Target, an archaeal protein with an RNA polymerase RBP11-like dimerisation domain: MIKMEKVVFEKNKIKLMFKPFDQGMLNAINKKIWEDKSVKKSGFQVTHPEVGEAIFTLETEKTDAKKVWNNAVAELKKQFKEISN

Starting binder, a nanobody of 123 residues: QVQLVETGGGLVQAGGSLRLSCVASGGTSYLQMMGWFRQAPGKERDFVAGIEIDDGDTYYQDSVKGRFTISRDNAKNTVYLQMNSLKPEDTAVYYCKAKASEYPGSQYGESVWGRGTLVTVSS

Structure prediction before any mutation:
Amino acid sequence: MIKMEKVVFEKNKIKLMFKPFDQGMLNAINKKIWEDKSVKKSGFQVTHPEVGEAIFTLETEKTDAKKVWNNAVAELKKQFKEISN
Amino acid sequence: QVQLVETGGGLVQAGGSLRLSCVASGGTSYLQMMGWFRQAPGKERDFVAGIEIDDGDTYYQDSVKGRFTISRDNAKNTVYLQMNSLKPEDTAVYYCKAKASEYPGSQYGESVWGRGTLVTVSS
Repeated sequence: MIKMEKVVFEKNKIKLMFKPFDQGMLNAINKKIWEDKSVKKSGFQVTHPEVGEAIFTLETEKTDAKKVWNNAVAELKKQFKEISN
Repeated sequence: QVQLVETGGGLVQAGGSLRLSCVASGGTSYLQMMGWFRQAPGKERDFVAGIEIDDGDTYYQDSVKGRFTISRDNAKNTVYLQMNSLKPEDTAVYYCKAKASEYPGSQYGESVWGRGTLVTVSS
């Protein structure tokens, strides 16, 4: 079960809290997001390791940060589907 | 604070090769990723290839796989893009991009761009 909370949710800046977080998933998203030219800052920080809480931050220039996030997730899902075929 | 300078662009015939270099300098930032984007005339700047600084893992856009190779020389803070079997559609301004952080081991960082180098592939 993915547990995510919107801490900041603005056009060019989002912060998503995961509790628990999946390091492999956040690493993959972070790498895919970097491929987008509009990304100024991105990544995650473990804020409460004892309960597995992390915050992923994404800041963009011009492009809607939600769109960048959603595109990265969609691309990863496509890659996983291609592997399973 | 981190500055990126690309070199190695030029004019080459289709089927030829070029090697681009990107030197990172200036500041105390920790590099997490480096790579290349390109912008063809009238097009958006798109990802080409990237390399993780710590692991050496590499990533490529599908259209360049098998033709382009990204590599790094850590001692020189330099990333290379070896471009083989060049096609006219590879003509673009190639930009170096880095992801840098103020802290070692961080998974959070800031994008830094170079000024670009022009590659022209003639038919």

The site combined a helical face of the target, including N30, K31, W34 and E35, with a loop carrying K37 and a strand running from K40. The binder's CDR3 paired with that strand through backbone hydrogen bonds, while its other CDRs and framework met the helix and loop. Numbering is sequential along each chain, with no antibody scheme. All structures and binding outcomes here were computed, not measured.

In trial 1, G35H and S111L made the binder far less sticky in prediction. Binder G35, in CDR1, had grazed target W34, while S111, in CDR3, had hydrogen-bonded to the backbone of target V39 and K40. Histidine added bulk and leucine removed a hydroxyl, but with no reliable pose for the variant, neither could be singled out.

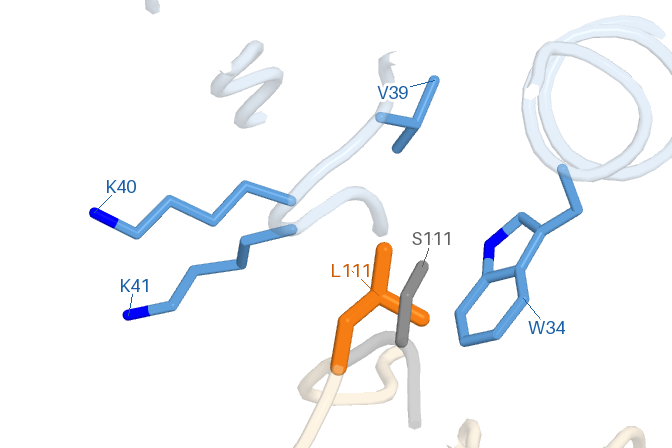
Binder S111L beside target W34, V39 and K40, with the old side chain gray, the new one orange and target residues blue. Dashes in these pictures mark polar contacts in a single prediction; some don't hold up in repeat predictions, and the text doesn't count them.

Trial 2's variant, with Q107D, Y108G and S111G in CDR3, was predicted to perform far worse than the starting design. Binder Q107 had lain against target F44, and Y108 had covered target K41, S42, G43 and T57. No dependable complex emerged, perhaps because the glycines removed packing and loosened the paired strand.

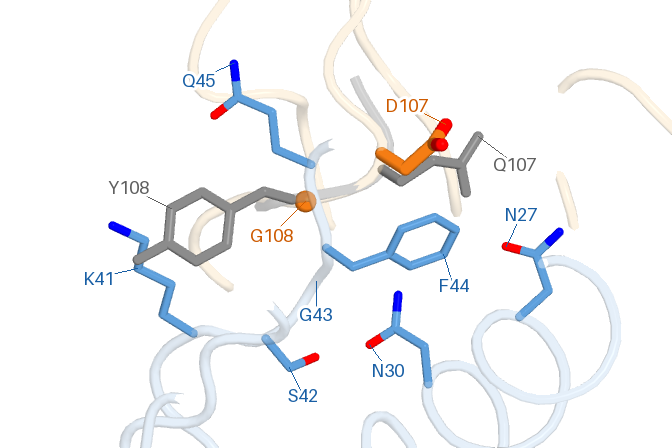
Binder Y108G and Q107D near target N30 and K41 to F44.

Under trial 3's E52I, D54S, Y108S and S111A, predicted binding was far worse. In the binder's CDR2, E52 had formed a salt bridge with target K31, whereas D54 had no lasting contact. The mutations removed that charge, the ring at 108 and the hydroxyl at 111, and the binder could not be placed with confidence.

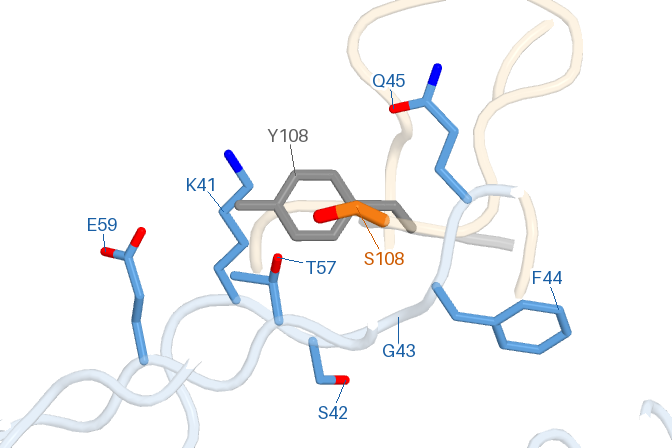
Binder Y108S over target K41, S42, G43 and T57.

G50Y, K97L and E110Q, in trial 4, left the binder much less sticky in the model. Binder G50 had just reached target W34, K97 had packed against it and bonded to its backbone, and E110 had rested on target K41. Leucine cannot replace lysine's side-chain hydrogen bond, and tyrosine may have crowded W34, though the pose was too uncertain to tell.

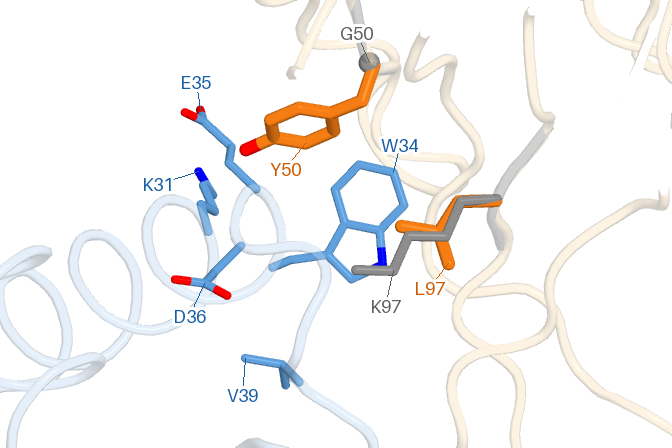
Binder G50Y and K97L near target W34 and E35, with the variant laid onto the earlier pose.

In trial 5, the variant carrying G35D, A98S, Y108G and G109F fared far worse in prediction. Binder G35 and A98 had only brushed target W34, while G109 had paired backbones with target S42. No convincing pose remained. A large ring in place of that glycine might have obstructed the pairing.

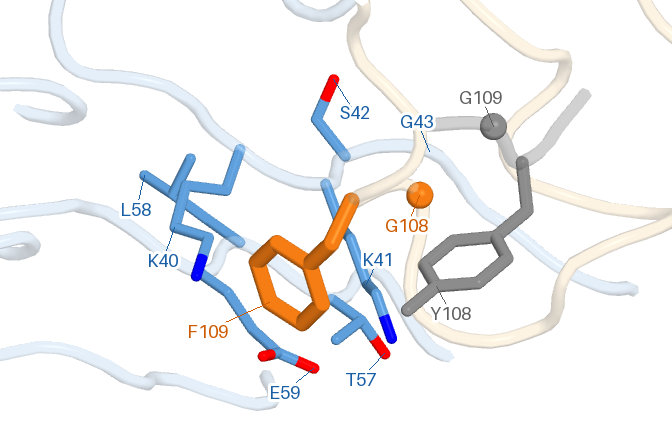
Binder Y108G and G109F near target K41, S42 and T57, with the variant laid onto the earlier pose.

With trial 6's G50M, K97I, A98I and Y108W, computed binding was far weaker. Tryptophan kept an aromatic ring over the target strand, but the other mutations put greasy bulk near target W34 and removed binder K97's bond to its backbone. Without a trustworthy pose, crowding was only a possible explanation.

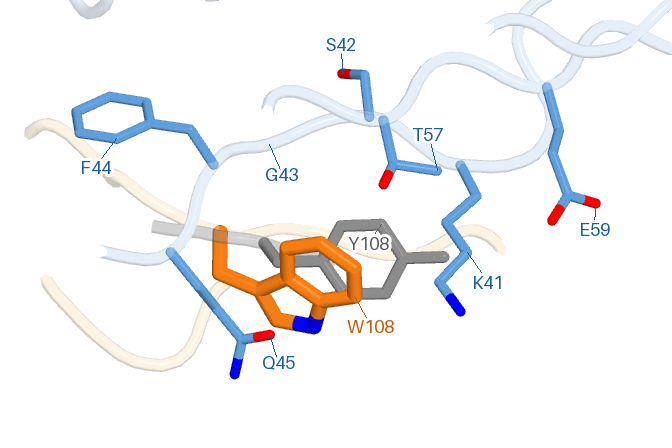
Binder Y108W beside target K41, G43 and T57.

Trial 7's M33I, Y108F and G109M rendered the binder far less sticky in prediction. Binder M33, in CDR1, had leaned on target W34. Phenylalanine at 108 removed just a hydroxyl, whereas methionine at 109 added a long side chain opposite target S42. The model found no firm placement, leaving the cause open.

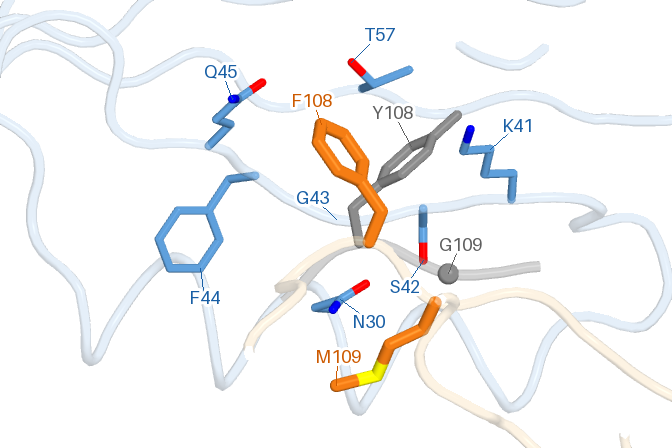
Binder Y108F and G109M along target K41, S42 and G43.

The K99G, Y108E and S111N variant of trial 8 was predicted to do far worse than the starting design. It did keep a pose. Binder K99, in CDR3, had bonded to target N30 and S42 and packed against W34, which glycine scarcely reached. Binder E108 formed a salt bridge with target K41 and a hydrogen bond with T57, and N111 added a bond to target W34. These polar gains apparently could not offset the lost side chain at 99, the lost ring at 108, or both.

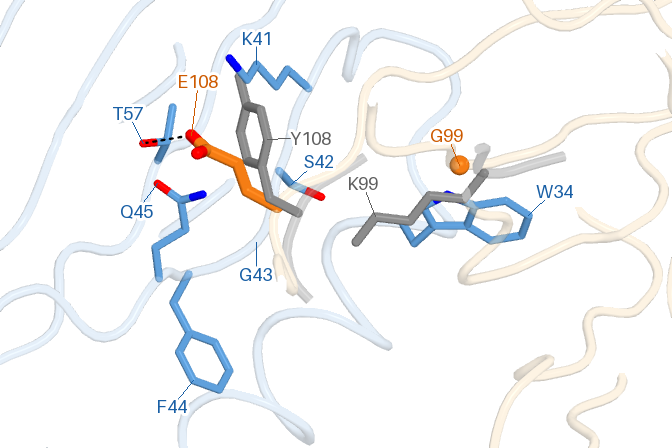
Binder Y108E and K99G near target W34, K41, S42 and T57.

Under trial 9's Y108F and S111N, predicted binding was better. Binder F108 covered the same target residues as tyrosine had, suggesting that the hydroxyl was dispensable. N111 kept serine's bonds to the backbone of target V39 and K40, and its longer amide also bonded to W34. Binder F47 now packed against that tryptophan too. Each mutation had appeared in a poorer variant, so context evidently mattered. Both were carried forward in the best design so far.

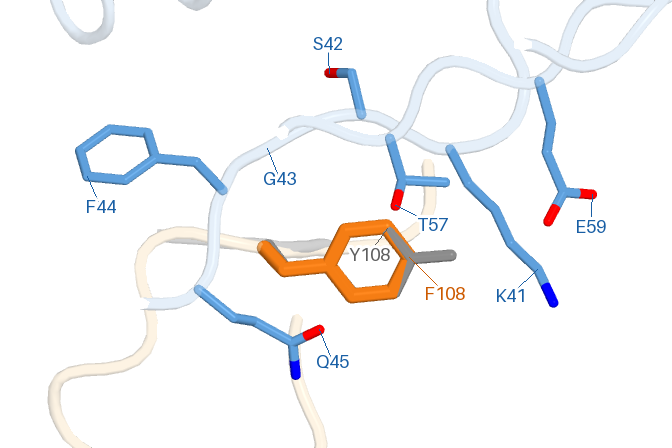
Binder Y108F against target K41, S42, G43 and T57.

In trial 10, M33V, G35D, G109L and E110P made the modelled binder much less sticky than the best design so far. The first two altered binder residues beside target W34, and the others lay along target S42 and K41. No reliable pose survived. Proline lacks a backbone NH and restricts the chain, so it may have distorted the paired strand.

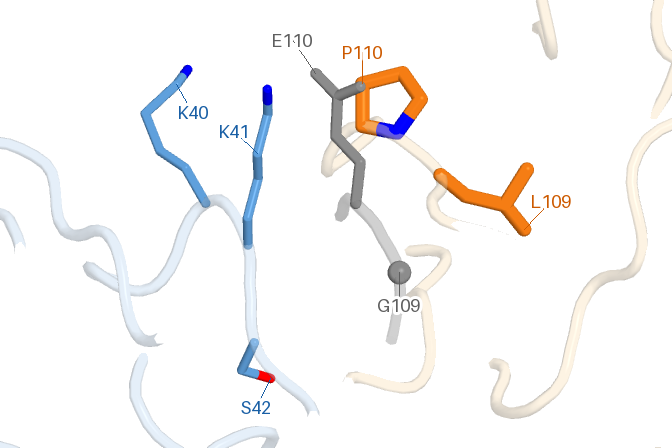
Binder G109L and E110P beside target K40, K41 and S42, with the variant laid onto the earlier pose.

Trial 11's variant, with K99L, Q107Y and E110D, performed far worse in prediction. Binder L99 lost lysine's hydrogen bonds and only skimmed target N30, W34 and S42. Y107 gained a bond to target Q23 while still pairing with F44, and D110 formed a salt bridge with target K41. Binder N111 shifted its bonding away from the backbone of target V39. The shorter aspartate may have tugged the strand out of position, but the contacts did not settle this.

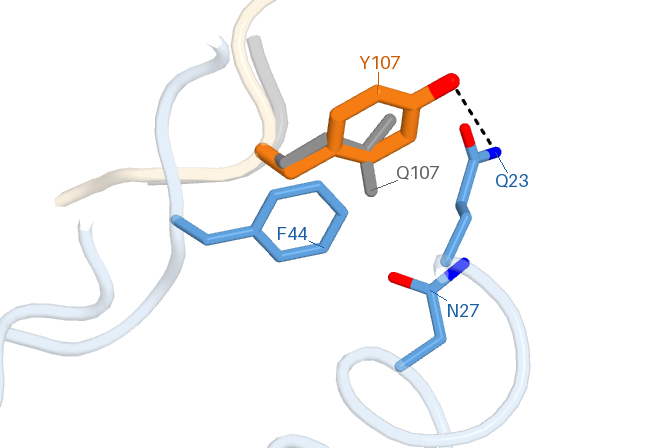
Binder Q107Y near target Q23, N27 and F44.

With G35L, K99G and G109A in trial 12, expected binding was far worse. Two binder glycines, beside target W34 and S42, gained side chains, while position 99 lost its reach to both. No credible complex was found. Even alanine may have been too large at 109, although the other mutations could have been responsible.

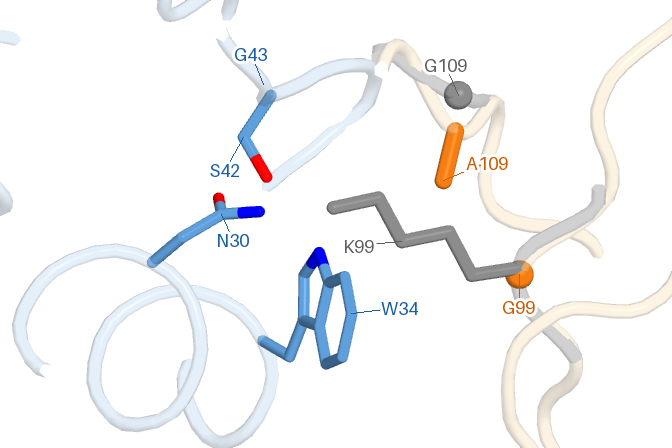
Binder G109A and K99G near target N30, W34 and S42.

S29F, M33H, K99L and Q107Y, in trial 13, rendered the binder stickier in prediction. Binder position 29, in CDR1, made no steady contact before or after. H33 touched target K31 as well as W34, and L99 gave up lysine's hydrogen bonds but packed against W34, whose broad ring suits a nonpolar neighbour. Y107 bonded to target Q23 and lay against Q23, N27 and F44. Binder D57 also gained a salt bridge with target K31, and Y59 reached W34.

This became the best design so far. K99L and Q107Y had also been in trial 11, so the difference lay in keeping E110, adding the CDR1 mutations, or both.

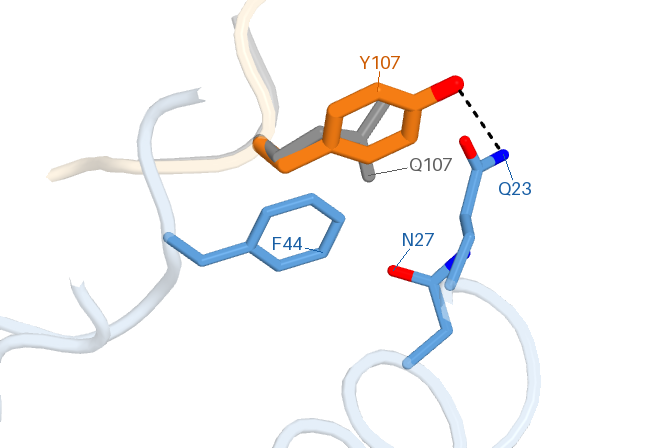
Binder Q107Y beside target Q23, N27 and F44.

In trial 14, the L99Y, Y107Q and N111F variant was predicted to fall far below the best design so far. Binder Y99 bonded to target N30 and S42, but Q107 no longer reached target Q23 or N27. F111 packed broadly but lost asparagine's bonds to target W34 and V39. Binder Y59 also lost its packing on target K31 and W34, and E52 replaced D57 in the salt bridge to K31. Two new rings around W34 may have displaced a closer fit.

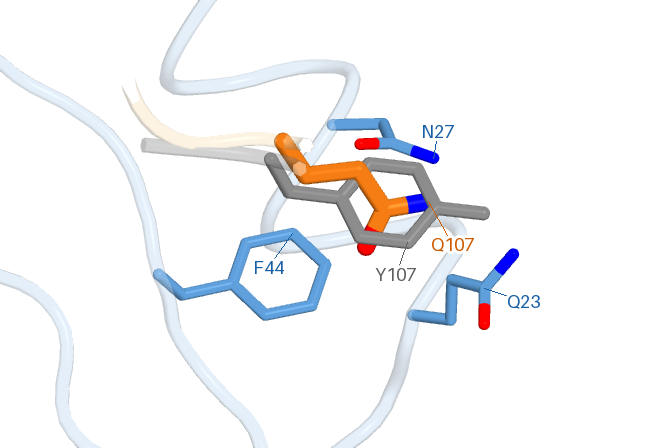
Binder Y107Q near target Q23, N27 and F44.

Under trial 15's Q32L, D55S and A100V, computed binding was better. Binder Q32 had grazed target N30, and none of the new residues, one in each CDR, held a steady target contact. The contacts therefore did not explain the gain, which may have come from loop shape. All three were kept in the best design so far.

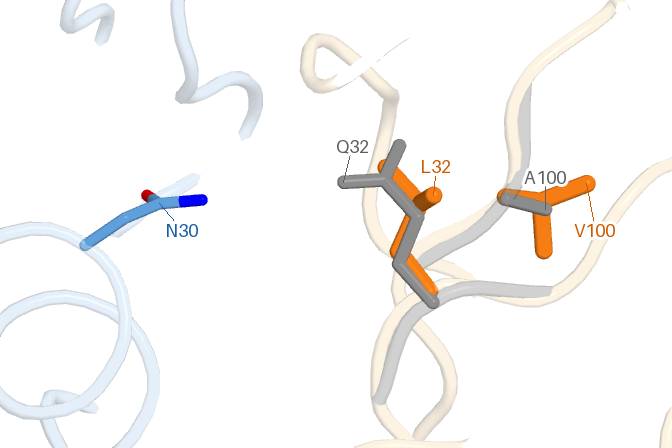
Binder Q32L and A100V, with target N30.

Trial 16's G35K and Y59R left the binder far less sticky in prediction. Binder Y59, in CDR2, had spread across target K31, W34 and E35. The mutations removed that ring and brought positive charges near target K31 and W34. Repulsion or crowding was plausible, but there was no reliable pose to inspect.

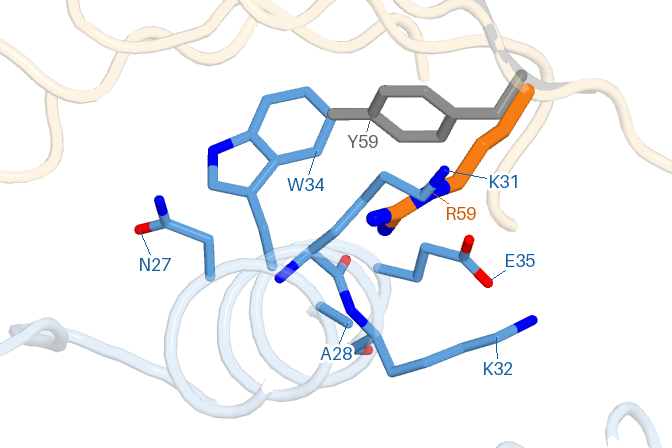
Binder Y59R near target K31, W34 and E35, with the variant laid onto the earlier pose.

The G35S and L99P variant of trial 17 performed far worse in the model, with no dependable pose. Both binder positions had bordered target W34. Serine added only a little bulk, while proline removed leucine's reach and may have bent CDR3.

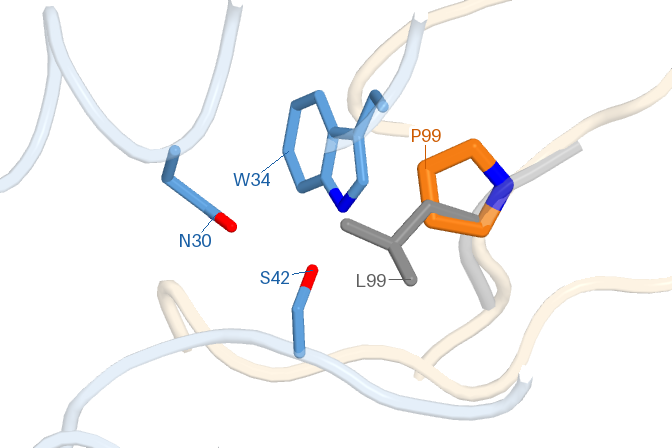
Binder L99P near target N30, W34 and S42.

The best design overall came from trial 15 and was predicted to bind far better than the start, with a confidently modelled interface. It carried S29F, Q32L, M33H, D55S, K99L, A100V, Q107Y, Y108F and S111N.

Final sequence: QVQLVETGGGLVQAGGSLRLSCVASGGTFYLLHMGWFRQAPGKERDFVAGIEIDSGDTYYQDSVKGRFTISRDNAKNTVYLQMNSLKPEDTAVYYCKALVSEYPGSYFGENVWGRGTLVTVSS

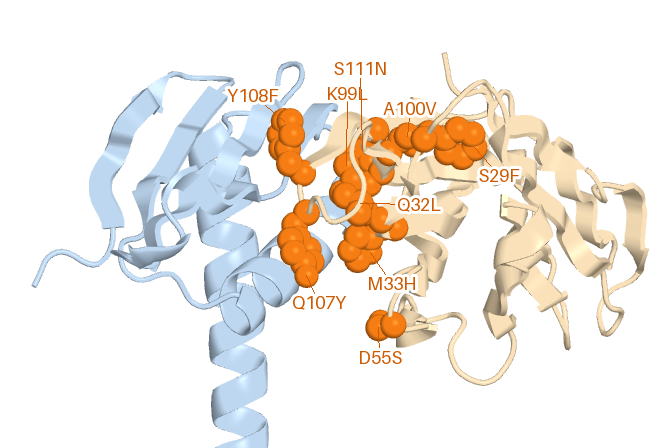
The final complex, with the target pale blue, the binder pale orange and side chains that differ from the start as orange spheres.

For this target, the predictions favored a binder that enclosed W34 and paired with the neighbouring strand. Around target W34, that meant rings at binder 33, 37, 47 and 59, leucine at 99, lysine at 97 to bond to the backbone, and a small amide at 111. Along the strand, it meant backbone bonds from binder 107, 109 and 111 to target F44, S42 and K40, with tyrosine at 107 reaching target Q23, phenylalanine at 108 and glutamate at 110. Acidic binder residues 44 and 57 met target K37 and K31.

The predictions argued against replacing binder glycines 35, 50 and 109, losing the ring at 108 or the lysine at 97, and putting proline at 99 or 110. New salt bridges to target K41 did not rescue the variants that had them. Every trial combined mutations, so these preferences were inferred from combinations and remain untested for any single residue.